Editing a nanobody against a rice HMA domain-containing protein

The target, an HMA domain-containing protein from rice (Oryza), has this sequence: MGILVISADLKCCRCKEKLSKILCSLRDKYGIEKTEYEDKDDRVIVRGNFPTDKLRSVIWCKAGRKLIRDIAVVDVWPPPKKPETAGGTTPAPAVANPSARRNGRRYAAQS

The starting binder is a 112-residue nanobody: EVQLVESGGGLVQAGGSLRLSCVASGITISDRLMAWYRQPPGNERDWVATIYEDNTVYADSVKGRFTVSRDNAKNTLYLQMNSLEPEDTATYYCWDEEDDIWGQGTLVTVSS

A model of the two together, with the target as the first chain:
């Protein structure tokens, strides 16, 4: 089961509509099972049994850099809770990255 | 019927450059999403770069060093690889997203 976390400006109605159309067009081919729009947090959560590396690259290229800021591959979402004393120092999207690289490879340091 | 054939791989020293080619037959690549992937020895296949219409996107590990492009008249996809590092050693594959077709790959070896 794969999870993609897409960062995009969802307060822009045109931008959200374009992203929604792209995700809808890919749903059946890639086996997307659930898409959650978190408008206040500028995030879209995509869940399904899809090849995460392929789908990430396809979404990114079809949408373009103007529409999407980032697409992360994560093992779990939402992130596990952390102690309140540290909760304000790390941005939420960065917490989603500890178990995954931007490209989803465990050996991304090999570059 | 659809075939993708990569070429241009070889042995190159670190800091060097190579241009890979992927010639397509049985399809016309101009309106398709096409990508380069690579498989380092003993590892899984990793995404490198994707091109669709006027958009190109790159893996962070190759951004600024690799350029994907195509020549529609020759029905050929290219990967220009500059500032090569030993970590770029891999078999490079082109991929046609629409039909989910892969080439047979071309080996790139980057020596220290």
């Amino acid at each position: 089961m794969g999870i993609l976390v897409i960062s995009a400006d969802l307060k822009c109605c045109r931008c959200k509509e374009k992203l929604s159309k792209i995700l809808c067009s890919l749903r059946d081919k890639y086996g997307i099972e659930k898409t959650e729009y978190e408008d206040k947090d500028d995030r879209v959560i995509v869940r399904g049994n899809f090849p995460t590396d392929k789908l990430r690259s396809v979404i990114w290229c079809k949408a373009g850099r103007k529409l999407i800021r980032d697409i992360a591959v994560v093992d779990v979402w939402p992130p596990p809770k952390k102690p309140e004393t540290a909760g304000g120092t790390t941005p939420a999207p960065a917490v989603a990255n500890p178990s995954a690289r931007r490209n989803g490879r465990r050996y991304a340091a090999q570059s | 019927e659809v075939q993708l054939v990569e070429s241009g791989g070889g042995l190159v020293q670190a800091g060097g450059s190579l241009r890979l080619s992927c010639v397509a037959s049985g399809i016309t690549i101009s309106d398709r999403l096409m990508a380069w992937y690579r498989q380092p020895p003993g590892n899984e296949r990793d995404w490198v770069a994707t091109i669709y219409e006027d958009n190109t996107v790159y893996a962070d590990s190759v951004k600024g060093r690799f350029t994907v492009s195509r020549d529609n008249a020759k029905n050929t996809l290219y990967l220009q690889m500059n500032s090569l590092e030993p970590e770029d050693t891999a078999t490079y594959y082109c991929w046609d997203e629409e039909d989910d077709i892969w080439g047979q790959g071309t080996l790139v070896t980057v020596s220290s």

The target site is largely helical and rich in positive charge, with K29 and Y30 on one stretch and K54, S57, V58, W60, C61 and K62 on another. Numbering runs sequentially along each chain, without an antibody scheme. Every structure and binding outcome here is computed, and none is measured.

The nanobody's L33, in CDR1, rests on target V58 and K62, while its CDR2 residues T50, Y52, N55 and V57 gather around target C61. In CDR3, W95 lies against target K54 and V58, and E97 and D100 form salt bridges with target K29 and K54, respectively. Each trial is compared with the baseline, the best design so far.

Trial 1 makes T50Y/V57W/E97Q, and predicted binding is much weaker. No reliable pose emerges. Two large rings replace small side chains beside target C61, and glutamine lacks the charge that pairs E97 with target K29. Crowding or the missing charge could be responsible.

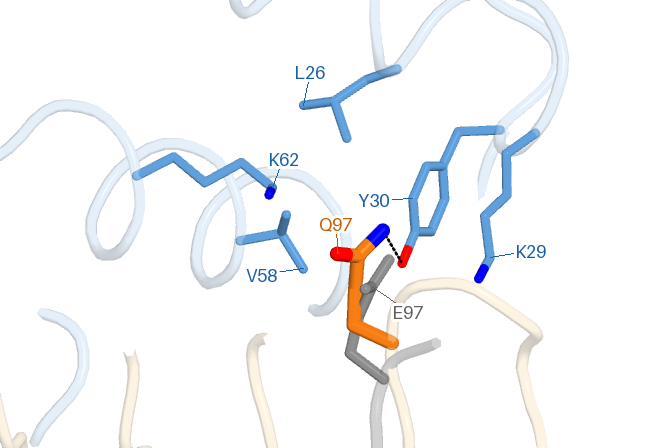
E97Q beside target K29 and Y30, with the old side chain gray, the new one orange and target residues blue. Dashes in these pictures mark polar contacts in a single prediction; the text follows the consensus of the predictions, so the two can differ.

Trial 2, I51L/Y52H/E98Q, gives a predicted loss. Histidine keeps the contact with target C61 but loses tyrosine's contact with K62. Position 51 still only grazes the target, and position 98 retains its backbone hydrogen bond to target K29. The lost contact is the visible difference, though not necessarily the cause.

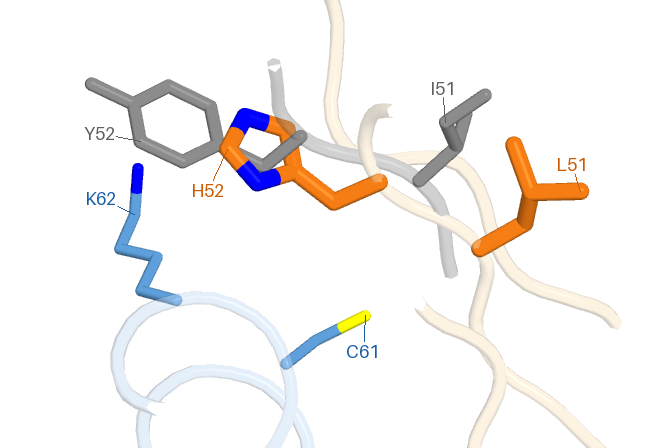
Y52H and I51L near target C61 and K62.

With Y52N/N55Q/V57A in trial 3, predicted binding is improved. Glutamine, one carbon longer than asparagine, hydrogen-bonds to the target backbone at both C61 and K62, where N55 reached only C61. The smaller N52 and A57 still touch the target, although N52 also gives up target K62, so losing that contact is tolerable. The pose shifts, bringing nanobody L33 onto target C61 and nanobody D60 into a salt bridge with target R65. Extra reach and reduced bulk may together allow a better fit. All three edits enter the baseline.

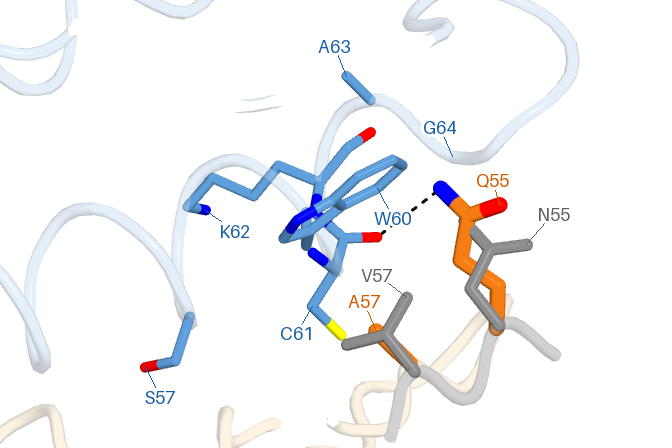
N55Q and V57A beside target W60, C61 and K62.

Trial 4 adds T50V/I51T/E98L for a predicted gain. Valine resembles threonine with a methyl in place of the hydroxyl, and it packs against target S57 as well as C61, suggesting that a compact nonpolar group suits this spot. T51 remains marginal, and L98 keeps the bond to target K29, which uses the nanobody's backbone. Elsewhere, nanobody D46 gains a salt bridge with target R56, while A57 leaves target C61. The three edits are carried forward together, with their individual contributions unknown.

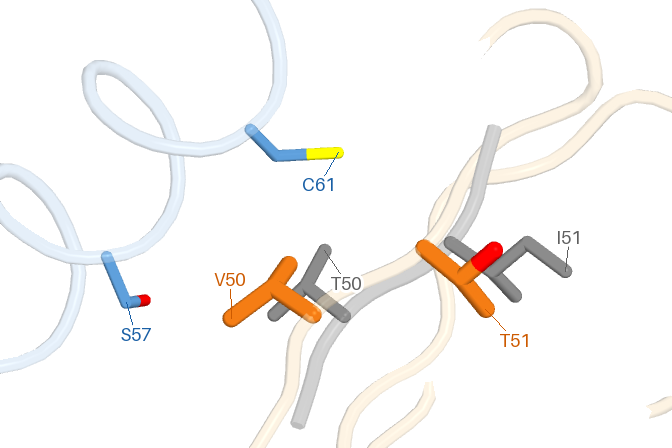
T50V and I51T near target S57 and C61.

The calculation strongly disfavors trial 5, L33F/T51V/L98N. It finds no dependable binding geometry. In the baseline, L33 sits against target V58 and C61, where a rigid phenyl ring may fit poorly, but the other two edits could also contribute.

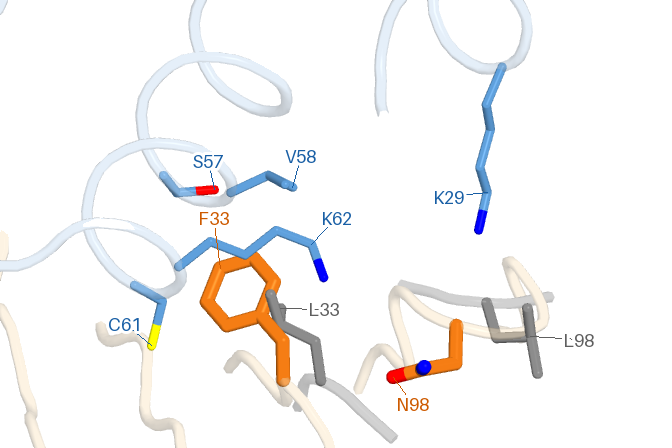
L33F and L98N with target K29, V58 and C61.

Trial 6 tries V50T/T51V/Q55D and brings a large predicted loss. The pose is uncertain. Position 50 regains its hydroxyl, while position 55 becomes shorter and negatively charged. Unlike glutamine, aspartate has no amide to donate hydrogen bonds, so it is probably a poor partner for the target backbone at C61 and K62.

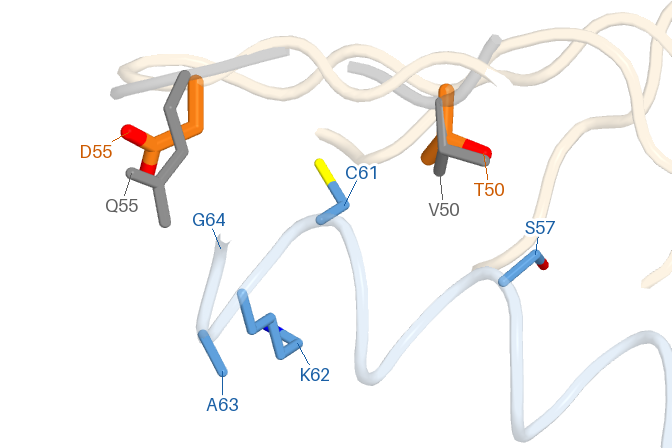
Q55D and V50T near target S57, C61 and K62.

For T51L/N52L/A59Q, trial 7, predicted binding is greatly reduced. L52 only brushes target C61 and K62, whereas N52 packed against C61. The unedited Q55 loses both its packing and its hydrogen bond with target C61, while positions 51 and 59 still make little or no contact. Edits can apparently cost a neighboring residue its interactions.

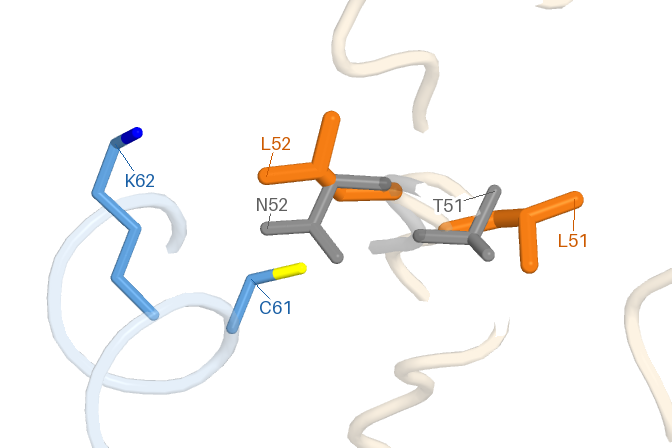
N52L and T51L beside target C61 and K62.

In trial 8, L33F/V50A/T51V makes predicted binding far weaker. The complex cannot be modelled with confidence. Alanine removes two methyl groups from the side chain facing target S57 and C61, and enlarging position 33 does not appear to compensate. T51V is shared with trials 5 and 6, so it too remains a suspect.

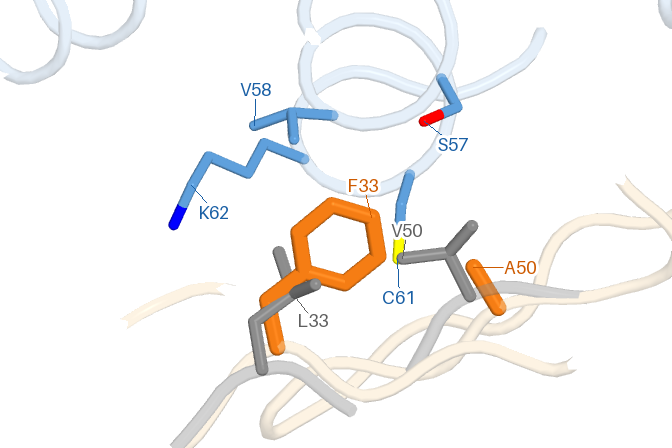
L33F and V50A near target S57, V58 and C61.

Trial 9 introduces V50Y/T51W/E97K, which is heavily disfavored by the calculation. No trustworthy pose results. Baseline E97 bonds to target K29 through both backbone and side chain, hydrogen-bonds to Y30, and packs against Y30 and V58. Lysine would turn its salt bridge into a meeting of like charges, while the two rings may crowd CDR2.

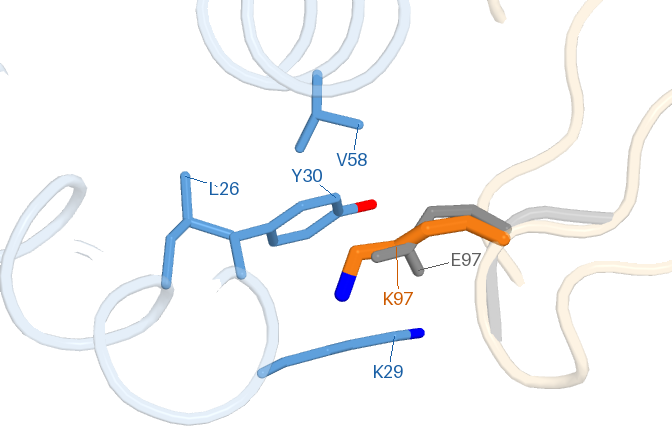
E97K overlaid on the baseline pose, with target K29 and Y30.

Trial 10, A57W/A59V/D100S, produces a steep predicted loss. The nanobody has no settled placement. Serine cannot reproduce D100's salt bridge with target K54, and tryptophan may be too large where A57 meets target W60. Position 59 had no steady contact to lose.

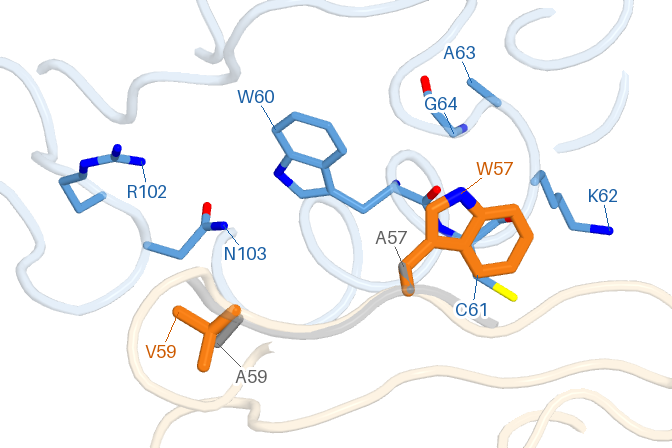
A57W and A59V overlaid on the baseline pose, near target W60 and C61.

With L33Q/V50E/W95F in trial 11, predicted binding is sharply reduced. The model offers no reliable pose. Two nonpolar side chains facing target C61 become polar, one of them charged, and burying such groups without partners is generally costly. Phenylalanine also offers target K54 and V58 less surface than tryptophan.

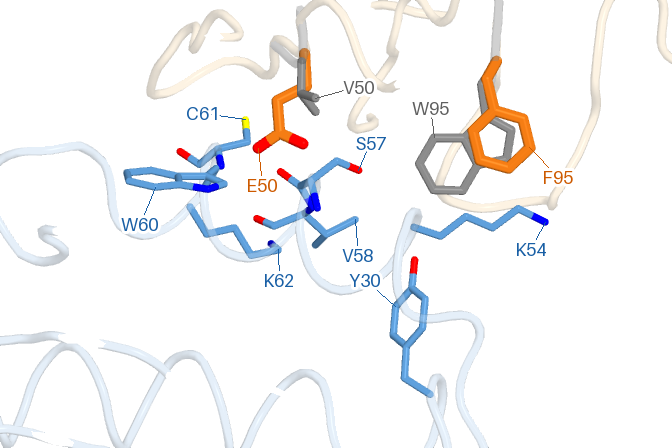
V50E and W95F overlaid on the baseline pose, with target K54, S57, V58 and C61.

Trial 12 combines L33F/N52S/E97F, and the result is a large predicted loss. The binding geometry is unresolved. A phenyl ring at 97 might pack against target Y30, but it can supply neither glutamate's side-chain hydrogen bonding nor its charge. Both other edits also disturb residues that touch target C61.

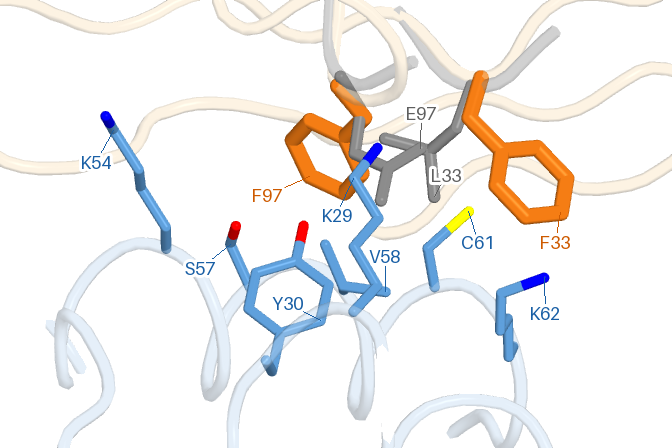
E97F and L33F overlaid on the baseline pose, with target K29, Y30, V58 and C61.

Under L33I/V50Y/Y58H, trial 13, predicted binding is much weaker. Again the pose is doubtful. Tyrosine may overfill the space beside target S57 and C61, and isoleucine branches nearer the backbone than leucine, changing its shape. Nanobody Y58 had no steady target contact, so any effect of replacing it may be indirect.

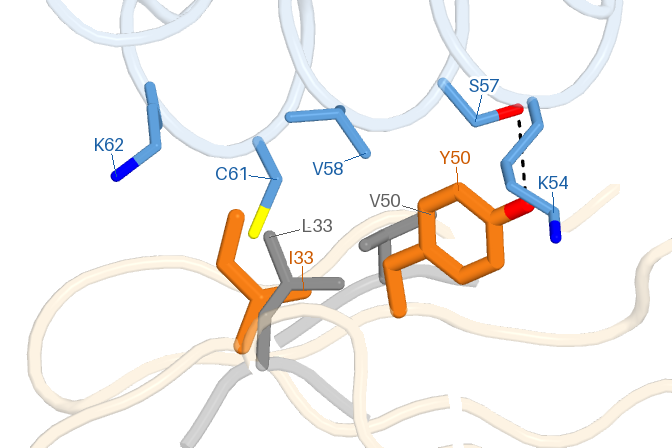
V50Y and L33I near target S57, V58 and C61.

Trial 14 makes A59N/W95D/E97Y and is strongly disfavored by the calculation. No convincing complex forms in the model. Aspartate at 95 might seem suited to target K54, but tryptophan packs against that residue and V58, a job a small acid cannot do. Tyrosine at 97 also removes the charge facing target K29.

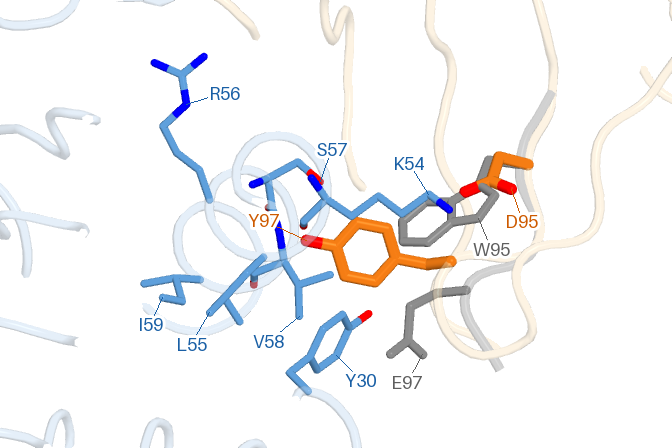
E97Y and W95D overlaid on the baseline pose, with target Y30, K54 and V58.

The edits in trial 15 are N52Y/W95F/L98V, and predicted binding is greatly reduced. The placement is unreliable. Tyrosine returns to position 52, perhaps too bulky for the shifted pose, and the ring facing target K54 and V58 shrinks. Valine could in principle keep the backbone bond to target K29.

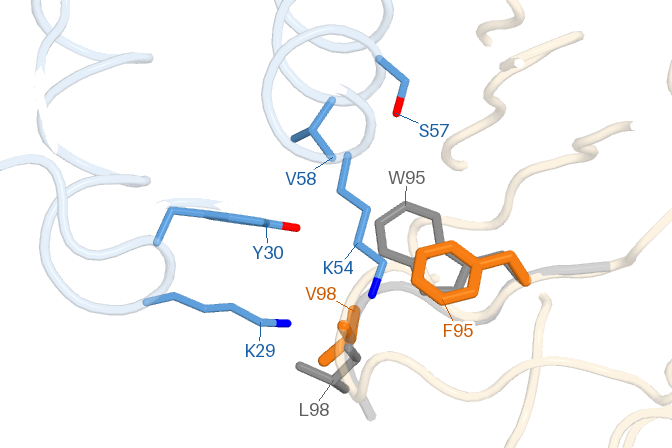
W95F and L98V overlaid on the baseline pose, with target K29, K54 and V58.

Trial 16, T51I/N52S/Q55N, gives a large predicted loss. Asparagine at 55 keeps the hydrogen bond to the target backbone at C61 but no longer reaches K62. S52 only skims target C61, as does I51. These shorter reaches support the inference that side-chain length matters at 52 and 55, although neither edit is isolated.

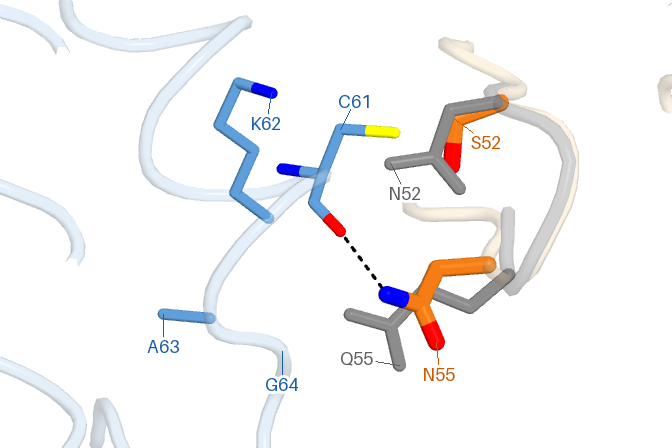
Q55N and N52S beside target C61 and K62.

In trial 17, N52Q/E97R/L98I leaves predicted binding far weaker. There is no dependable pose to inspect. Arginine would place a positive charge beside target K29, a plausible source of repulsion, though the changes at 52 and 98 may add to the cost.

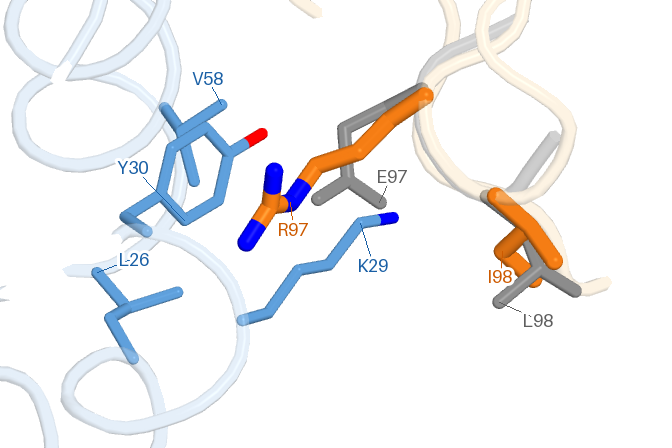
E97R and L98I overlaid on the baseline pose, with target K29 and Y30.

The best design is the baseline from trial 4, carrying T50V/I51T/Y52N/N55Q/V57A/E98L. Its predicted binding is much stronger than that of the start, and its interface is modelled with confidence.

Its sequence is: EVQLVESGGGLVQAGGSLRLSCVASGITISDRLMAWYRQPPGNERDWVAVTNEDQTAYADSVKGRFTVSRDNAKNTLYLQMNSLEPEDTATYYCWDELDDIWGQGTLVTVSS

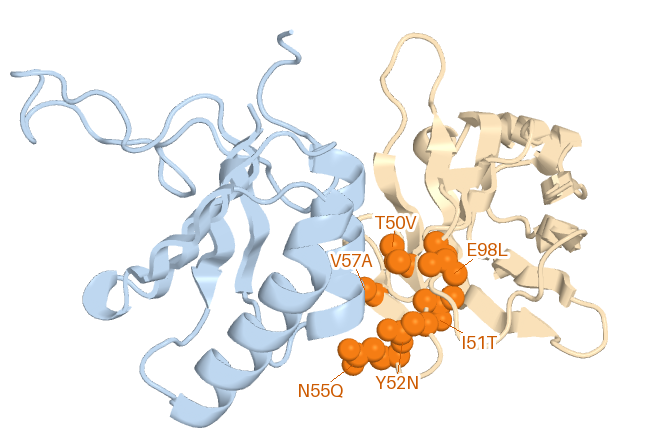
The final complex, with the target pale blue, the nanobody pale orange and side chains that differ from the start as orange spheres.

Because the edits came in groups, what this target wants is an inference from patterns. Around target S57, V58, W60 and C61, the predictions favor modest nonpolar side chains: L33, V50 and A57 on the nanobody. They favor a compact amide at 52, and glutamine at 55 to reach the target backbone at C61 and K62. Broad aromatic surfaces complete the packing, with nanobody W95 and W102 against target K54 and W47 against target S57 and W60. Nanobody Y37 adds hydrogen bonds to target D53 and S57.

The predictions also favor acids opposite the target's positive charges: E97 for target K29, D100 for K54, D46 for R56, and D60 for R65 and R102. Every variant replacing L33, W95 or E97 shows a large predicted loss, so these are best kept. The predictions argue against large rings at 33, 50 and 57, a charge at 50, a shorter side chain at 55, and a neutral or positive residue at 97.